# Mutational analysis of a nanobody against a bacterial CoA-binding domain

The surface covered by the nanobody is a mostly helical face of a bacterial CoA-binding domain-containing protein, where aromatic and aliphatic side chains lie among charged and polar ones. No binding was measured, and all structures and effects described here come from computational prediction.

Target sequence: MNVSDSEIKSLLQSYKSITVYGLSHDPSKPSHYVPVFIREKGWNVLGTYPKEHNVGSFPIFKNLNEIPKEDRKFIDVFRSSDKIPEVVDEIIALGGTEVLWLQLGISHPEAEKKAEDAGIKVVSNRCLIIEYNRFF

Starting nanobody sequence: QVQLQESGGGSVQAGGSLRLSCVASGSISSIVSMDWYRQAPGKQRELVAGIFGPDMILYGDFVKGRFTISRDNAKNTVYLQMDSLKPEDTAVYYCAALQLTKEDKILDYWGHGTQVTVSS

Backbone model:
Amino acid sequence: MNVSDSEIKSLLQSYKSITVYGLSHDPSKPSHYVPVFIREKGWNVLGTYPKEHNVGSFPIFKNLNEIPKEDRKFIDVFRSSDKIPEVVDEIIALGGTEVLWLQLGISHPEAEKKAEDAGIKVVSNRCLIIEYNRFF
Amino acid sequence: QVQLQESGGGSVQAGGSLRLSCVASGSISSIVSMDWYRQAPGKQRELVAGIFGPDMILYGDFVKGRFTISRDNAKNTVYLQMDSLKPEDTAVYYCAALQLTKEDKILDYWGHGTQVTVSS
Repeated sequence: MNVSDSEIKSLLQSYKSITVYGLSHDPSKPSHYVPVFIREKGWNVLGTYPKEHNVGSFPIFKNLNEIPKEDRKFIDVFRSSDKIPEVVDEIIALGGTEVLWLQLGISHPEAEKKAEDAGIKVVSNRCLIIEYNRFF
Repeated sequence: QVQLQESGGGSVQAGGSLRLSCVASGSISSIVSMDWYRQAPGKQRELVAGIFGPDMILYGDFVKGRFTISRDNAKNTVYLQMDSLKPEDTAVYYCAALQLTKEDKILDYWGHGTQVTVSS
């Protein structure tokens, strides 16, 4: 569920690619400007979105299975909490995910435990920008 | 180019109040967040309060209703009203801002900080 500060800092230093589930075309939304922030920190940022792909300068795919495993080890989620069980089921079925990050305001204890039981490290209800600013 | 200038810090007795201000100047269009962080010596930096986008406000857990963030758009100023201050609130308080450019890039800006000291 919640990980220690040292674990969060370690996660942010251990990965160079991130897949943003629900990457938005709307520049006013965190689901757009958070991915832009992470890219400016040197990460390779990919996204998924259920309709029209190509949001600004990001590679956007309709489905997670279109993204190579090495690029979806760390998944950052911008979906409402009630949708998290189906996101977790999809991730477990595909395999290869090591970190599941649920952005600010997003949590689902039962789905988070299911992901943890499958060996995925879960961070919930946290903003990547805020955690980056805490440590760097 | 955005400049952030904090003011309003100082020394106060426990239980007292302070009001911090952060004025943004320069090319301030498309700022997507303005926030307060704090850091005490030997401690990790932590979010105090933030305004993200047009209307999302977030407070750090330690705030527990004691602080209030607000914005005056006409003055490009963000305020932090700090009430019921405790010695553990002693820290340097930093204003931070994020700007999303038309080229789809993020620029982050930090003020120089203002000292808040709360004595028992």

Residues are numbered sequentially along each chain, not by an antibody scheme. Initially, the nanobody's CDR3 lies against target residues Pro27 to Lys41 and reaches Ile129, while CDR2 meets target Leu104 and Ile130. Framework residues cover target Asn133 to Phe135. All mutations are in the nanobody, and each variant is compared with the parent sequence, the best design at that point.

## D104E

D104E, in CDR3, is predicted to diminish binding sharply. Nanobody Asp104 forms a salt bridge with target Arg39, a backbone hydrogen bond to the same residue, and a hydrogen bond to target His32. Glutamate keeps all of these, so the contacts do not explain the loss, although its extra methylene may strain the arrangement.

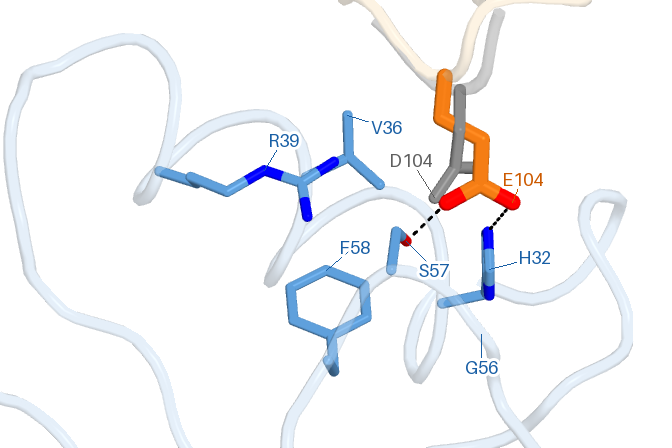
D104E is shown with the old side chain in gray, the new one in orange, and target residues, including His32 and Arg39, in blue. Throughout, dashed lines are the polar contacts of just the one model drawn; a bond that most other predictions lack is treated as absent in the text.

## I106Y

The I106Y variant is expected to be a much weaker binder. In the parent sequence, Ile106 of CDR3 rests against target Val36 and Phe37. With tyrosine, the complex cannot be placed reliably, leaving no new contacts to interpret. A compact hydrocarbon may suit this patch better than a large ring with a polar tip.

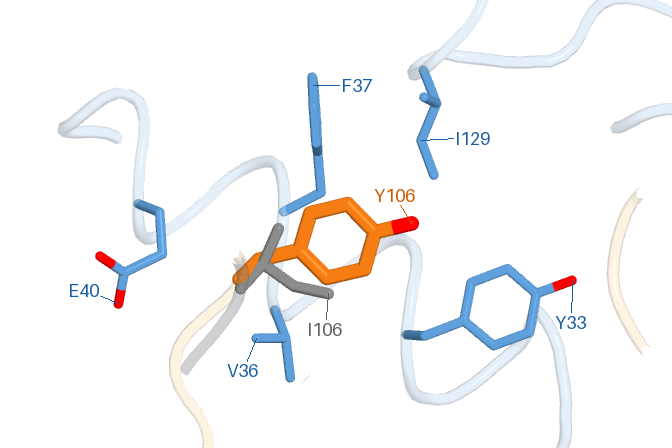
I106Y is shown with target Tyr33, Val36, Phe37, Glu40 and Ile129.

## F52I

Predicted affinity is lower with F52I, in CDR2. The phenylalanine lies against target Ile130, whereas isoleucine loses that contact and only grazes target Pro30 and Tyr33. Both side chains are hydrophobic, which suggests that reach and shape matter here.

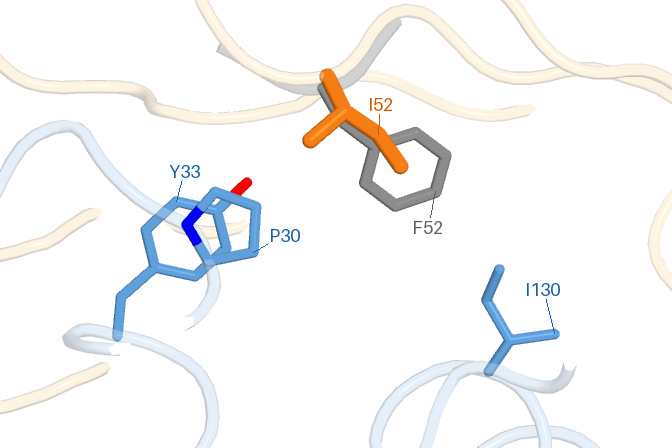
F52I is shown with target Pro30, Tyr33 and Ile130.

## D104H

D104H is predicted to be very harmful. Histidine retains the backbone hydrogen bond to target Arg39 and settles against target Val55 and Gly56, but gives up the salt bridge and the bond to target His32. The new packing appears to be a poor substitute for the short carboxylate's polar interactions.

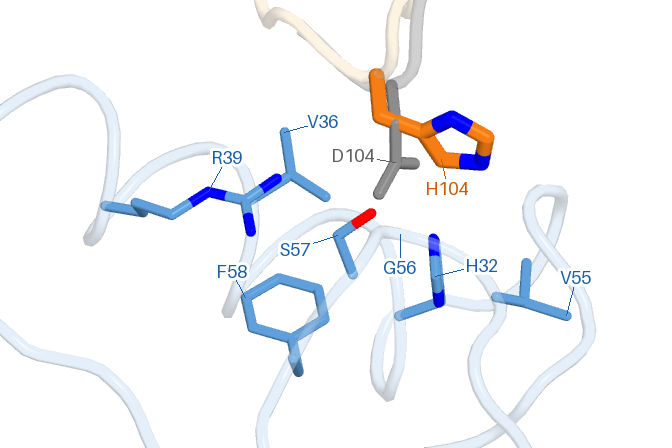
D104H is shown with target His32, Arg39, Val55 and Gly56.

## D104G

For D104G, the predicted effect is strongly negative. Of the aspartate's interactions, only the backbone hydrogen bond to target Arg39 survives. That bond is apparently insufficient alone, and glycine may also loosen the loop.

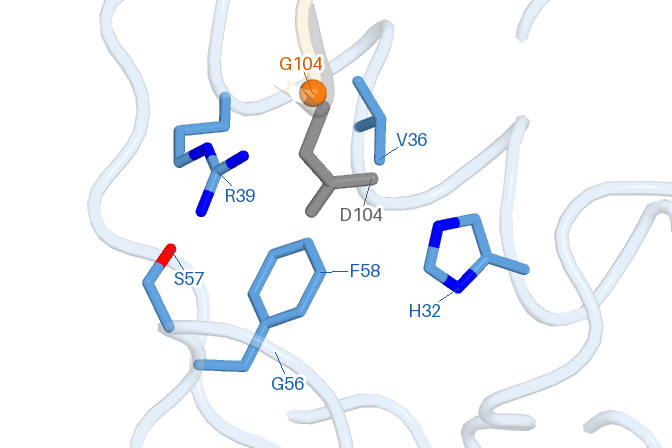
D104G is shown with target His32, Arg39 and neighboring residues.

## D108M

D108M, further along CDR3, is predicted to diminish binding substantially. The aspartate's salt bridge with target Lys41 gives way to methionine lying against target Asn133. A long, nonpolar side chain is probably ill matched to these polar neighbors.

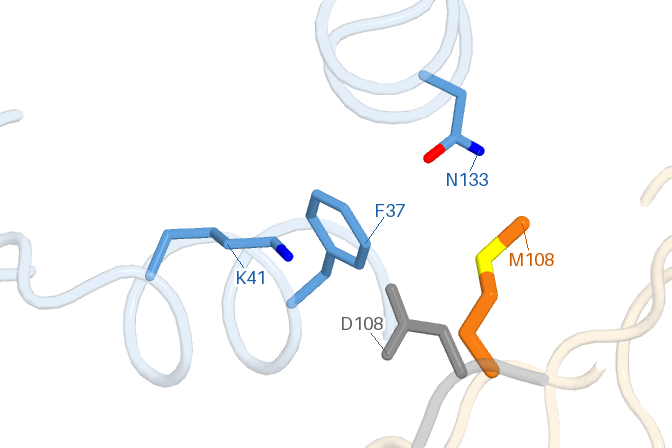
D108M is shown with target Phe37, Lys41 and Asn133.

## I106Q

With I106Q, predicted affinity is far lower. The isoleucine's contacts with target Val36 and Phe37 cannot be compared with new ones, because the modelled binding position is uncertain. Glutamine and tyrosine both bring a longer, more polar side chain to a hydrophobic patch, which may account for their similar outcomes.

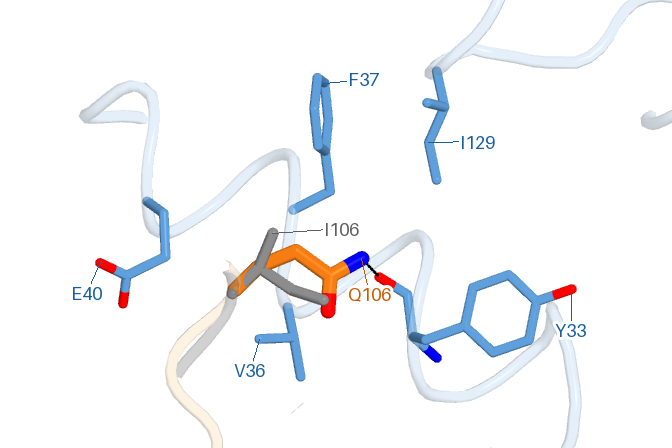
I106Q is shown with target Val36, Phe37 and neighboring residues.

## D108N

D108N is predicted to boost binding. Asparagine trades the salt bridge with target Lys41 for a hydrogen bond to target Asn133. The charge pair thus seems dispensable when a short polar side chain remains, perhaps because salt bridges near solvent often contribute little. This variant becomes the parent sequence.

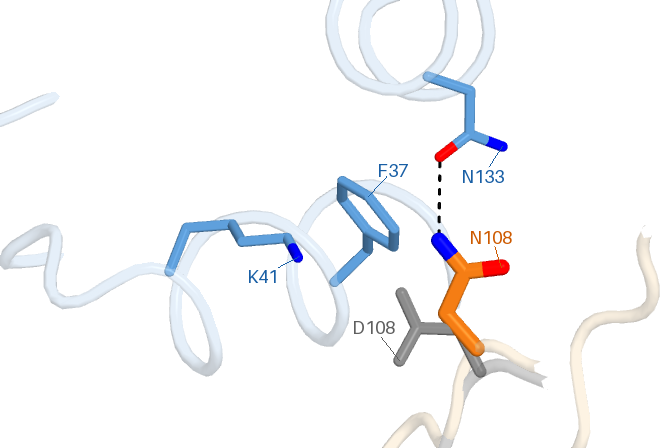
D108N is shown with target Phe37, Lys41 and Asn133.

## F52W

Adding F52W is expected to give a stronger binder. Phenylalanine contacts target Ile130, and tryptophan keeps that contact while extending to target Tyr33, Cys127 and Ile129. The broad indole ring probably fills this hydrophobic site more completely. The parent sequence now carries F52W/D108N.

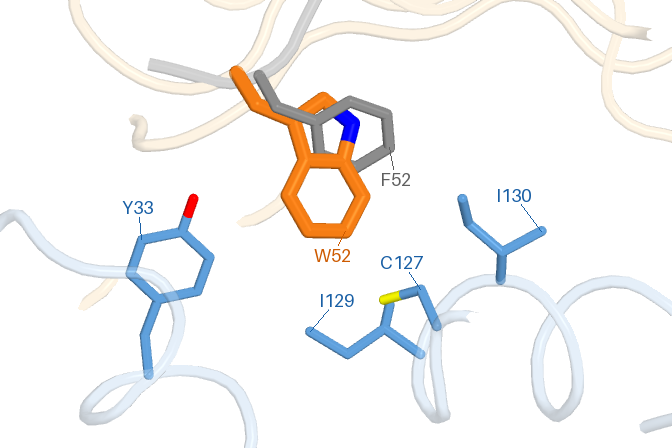
F52W is shown with target Tyr33, Cys127, Ile129 and Ile130.

## N108K

The predicted effect of N108K is large and negative. Lysine preserves the asparagine's hydrogen bond to target Asn133 but places a positive charge near target Lys41. Repulsion is a likely cause, and length may contribute, as it may with methionine.

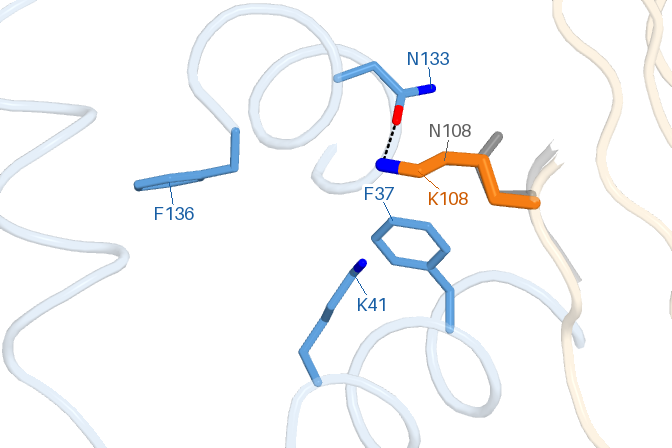
N108K is shown with target Phe37, Lys41, Asn133 and Phe136.

## W52V

W52V is expected to be a far weaker binder. The tryptophan's packing against target Tyr33, Cys127, Ile129 and Ile130 shrinks to glancing contact with Pro30 and Tyr33. Elsewhere, nanobody Met56 gains contact with target Leu104, while nanobody Asp104 loses a hydrogen bond that it makes to target Ser57 in the parent sequence. Like isoleucine, valine seems too small to span the site.

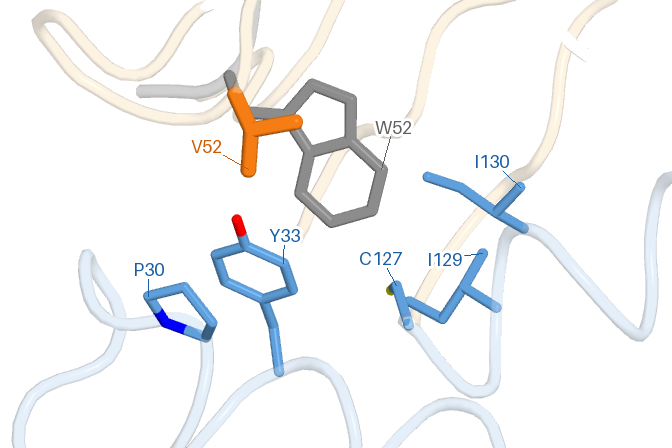
W52V is shown with target Pro30, Tyr33, Cys127, Ile129 and Ile130.

## L100V

L100V, in CDR3, is predicted to be harmful. Leucine reaches target Pro27 and Val36, whereas the shorter valine meets target Tyr33 instead. Nanobody Ile106 gains contact with Tyr33 and a backbone hydrogen bond to target Glu40. However, nanobody Asp104 loses its backbone bond to target Arg39, and nanobody Lys105 parts from Glu40. Leucine may therefore help to position the whole loop.

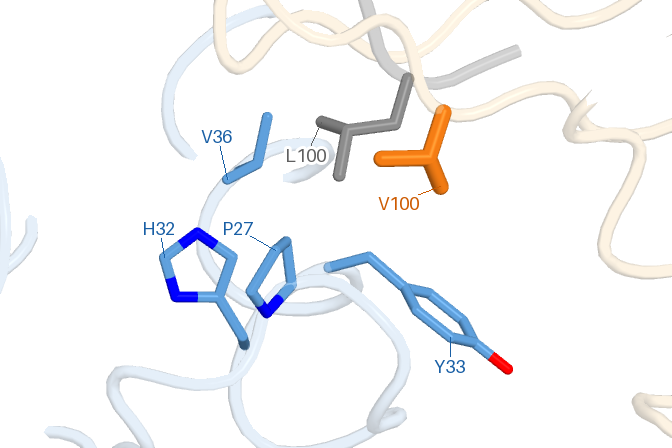
L100V is shown with target Pro27, His32, Tyr33 and Val36.

## L58D

L58D, in CDR2, lowers predicted affinity. Both leucine and aspartate touch target Leu104, but the mutation sets a charge against that hydrocarbon side chain, which probably carries a desolvation cost. Nanobody Trp52 also loses contact with target Cys127.

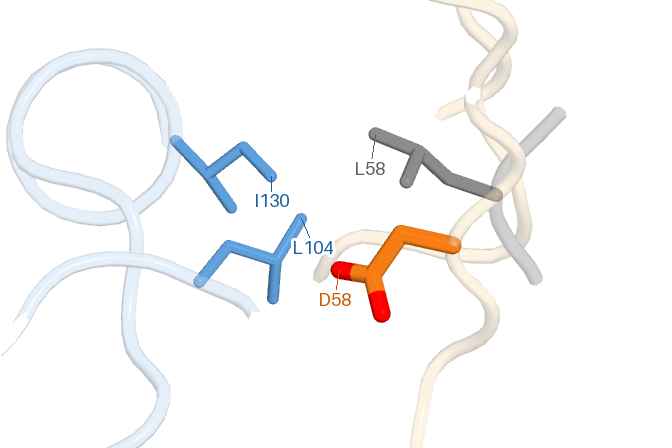
L58D is shown with target Leu104 and Ile130.

## D104T

D104T is predicted to diminish binding. Threonine only brushes target Val36, forfeiting the hydrogen bonds to target His32 and Ser57 along with the salt bridge and backbone bond to Arg39. Nanobody Ile106 gains contact with target Tyr33, while nanobody Leu98 leaves target Phe37. Taken together, the variants at this position suggest that both the charge and the length of aspartate matter.

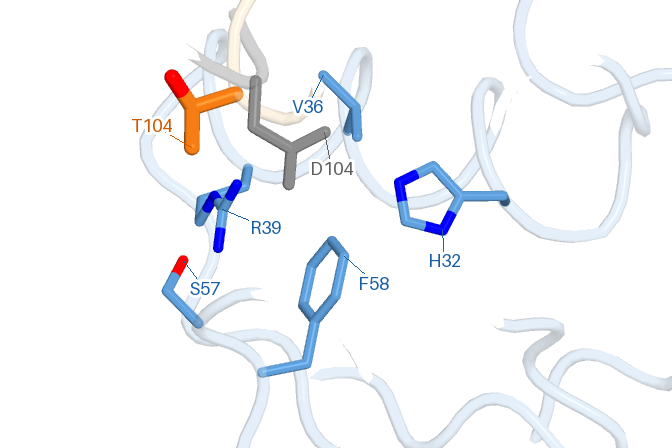
D104T is shown with target His32, Val36, Arg39, Ser57 and Phe58.

## N108D

The reversion N108D is predicted to be harmless, with essentially no change in binding. The salt bridge with target Lys41 returns in place of the hydrogen bond to target Asn133. Asparagine's earlier advantage is thus not evident alongside Trp52, and the contacts do not show why. The parent sequence keeps Asn108.

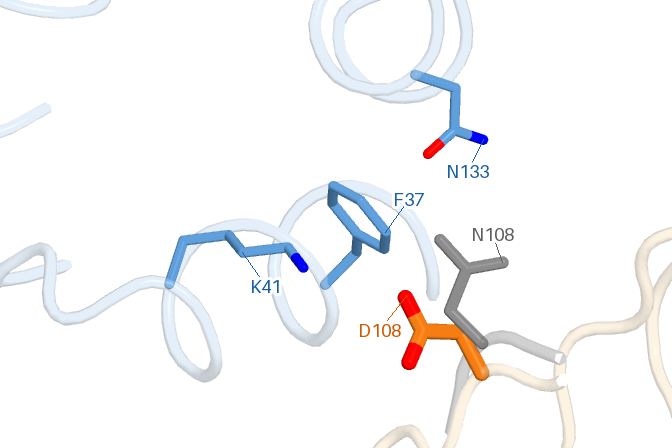
N108D is shown with target Phe37, Lys41 and Asn133.

## Final design

The best design is F52W/D108N. It has a confidently modelled interface and is expected to be a much stronger binder than the starting nanobody.

Final nanobody sequence: QVQLQESGGGSVQAGGSLRLSCVASGSISSIVSMDWYRQAPGKQRELVAGIWGPDMILYGDFVKGRFTISRDNAKNTVYLQMDSLKPEDTAVYYCAALQLTKEDKILNYWGHGTQVTVSS

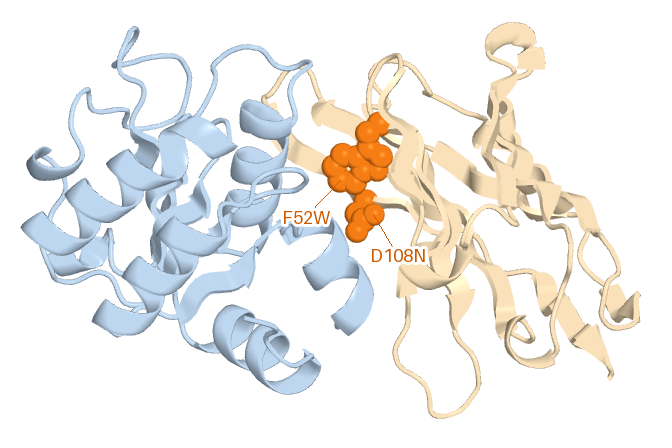
The final complex is shown with the target in pale blue, the nanobody in pale orange, and the side chains that differ from the start as orange spheres.

## What the target wants from a binder

The predictions favor well-fitted hydrophobic side chains flanked by short polar ones. In CDR2, they favor a large aromatic at position 52, with tryptophan spanning target Tyr33, Cys127, Ile129 and Ile130, and leucine at 58 against target Leu104. In CDR3, they favor Leu100 and Ile106 over the patch formed by target Pro27, Val36 and Phe37. Position 104 does best with aspartate, which engages target His32, Arg39 and Ser57, while position 108 accepts asparagine or aspartate near target Lys41 and Asn133.

Nanobody Val32, Leu98 and Lys105 also contact the target, as do framework residues Tyr37, Gln44, Arg45, Leu47 and Trp110, but their preferences are untested.

The predictions argue against smaller branched side chains at nanobody positions 52 and 100, a negative charge at 58, longer and more polar residues at 106, and long or positively charged residues at 108. They also disfavor replacing Asp104, even with glutamate.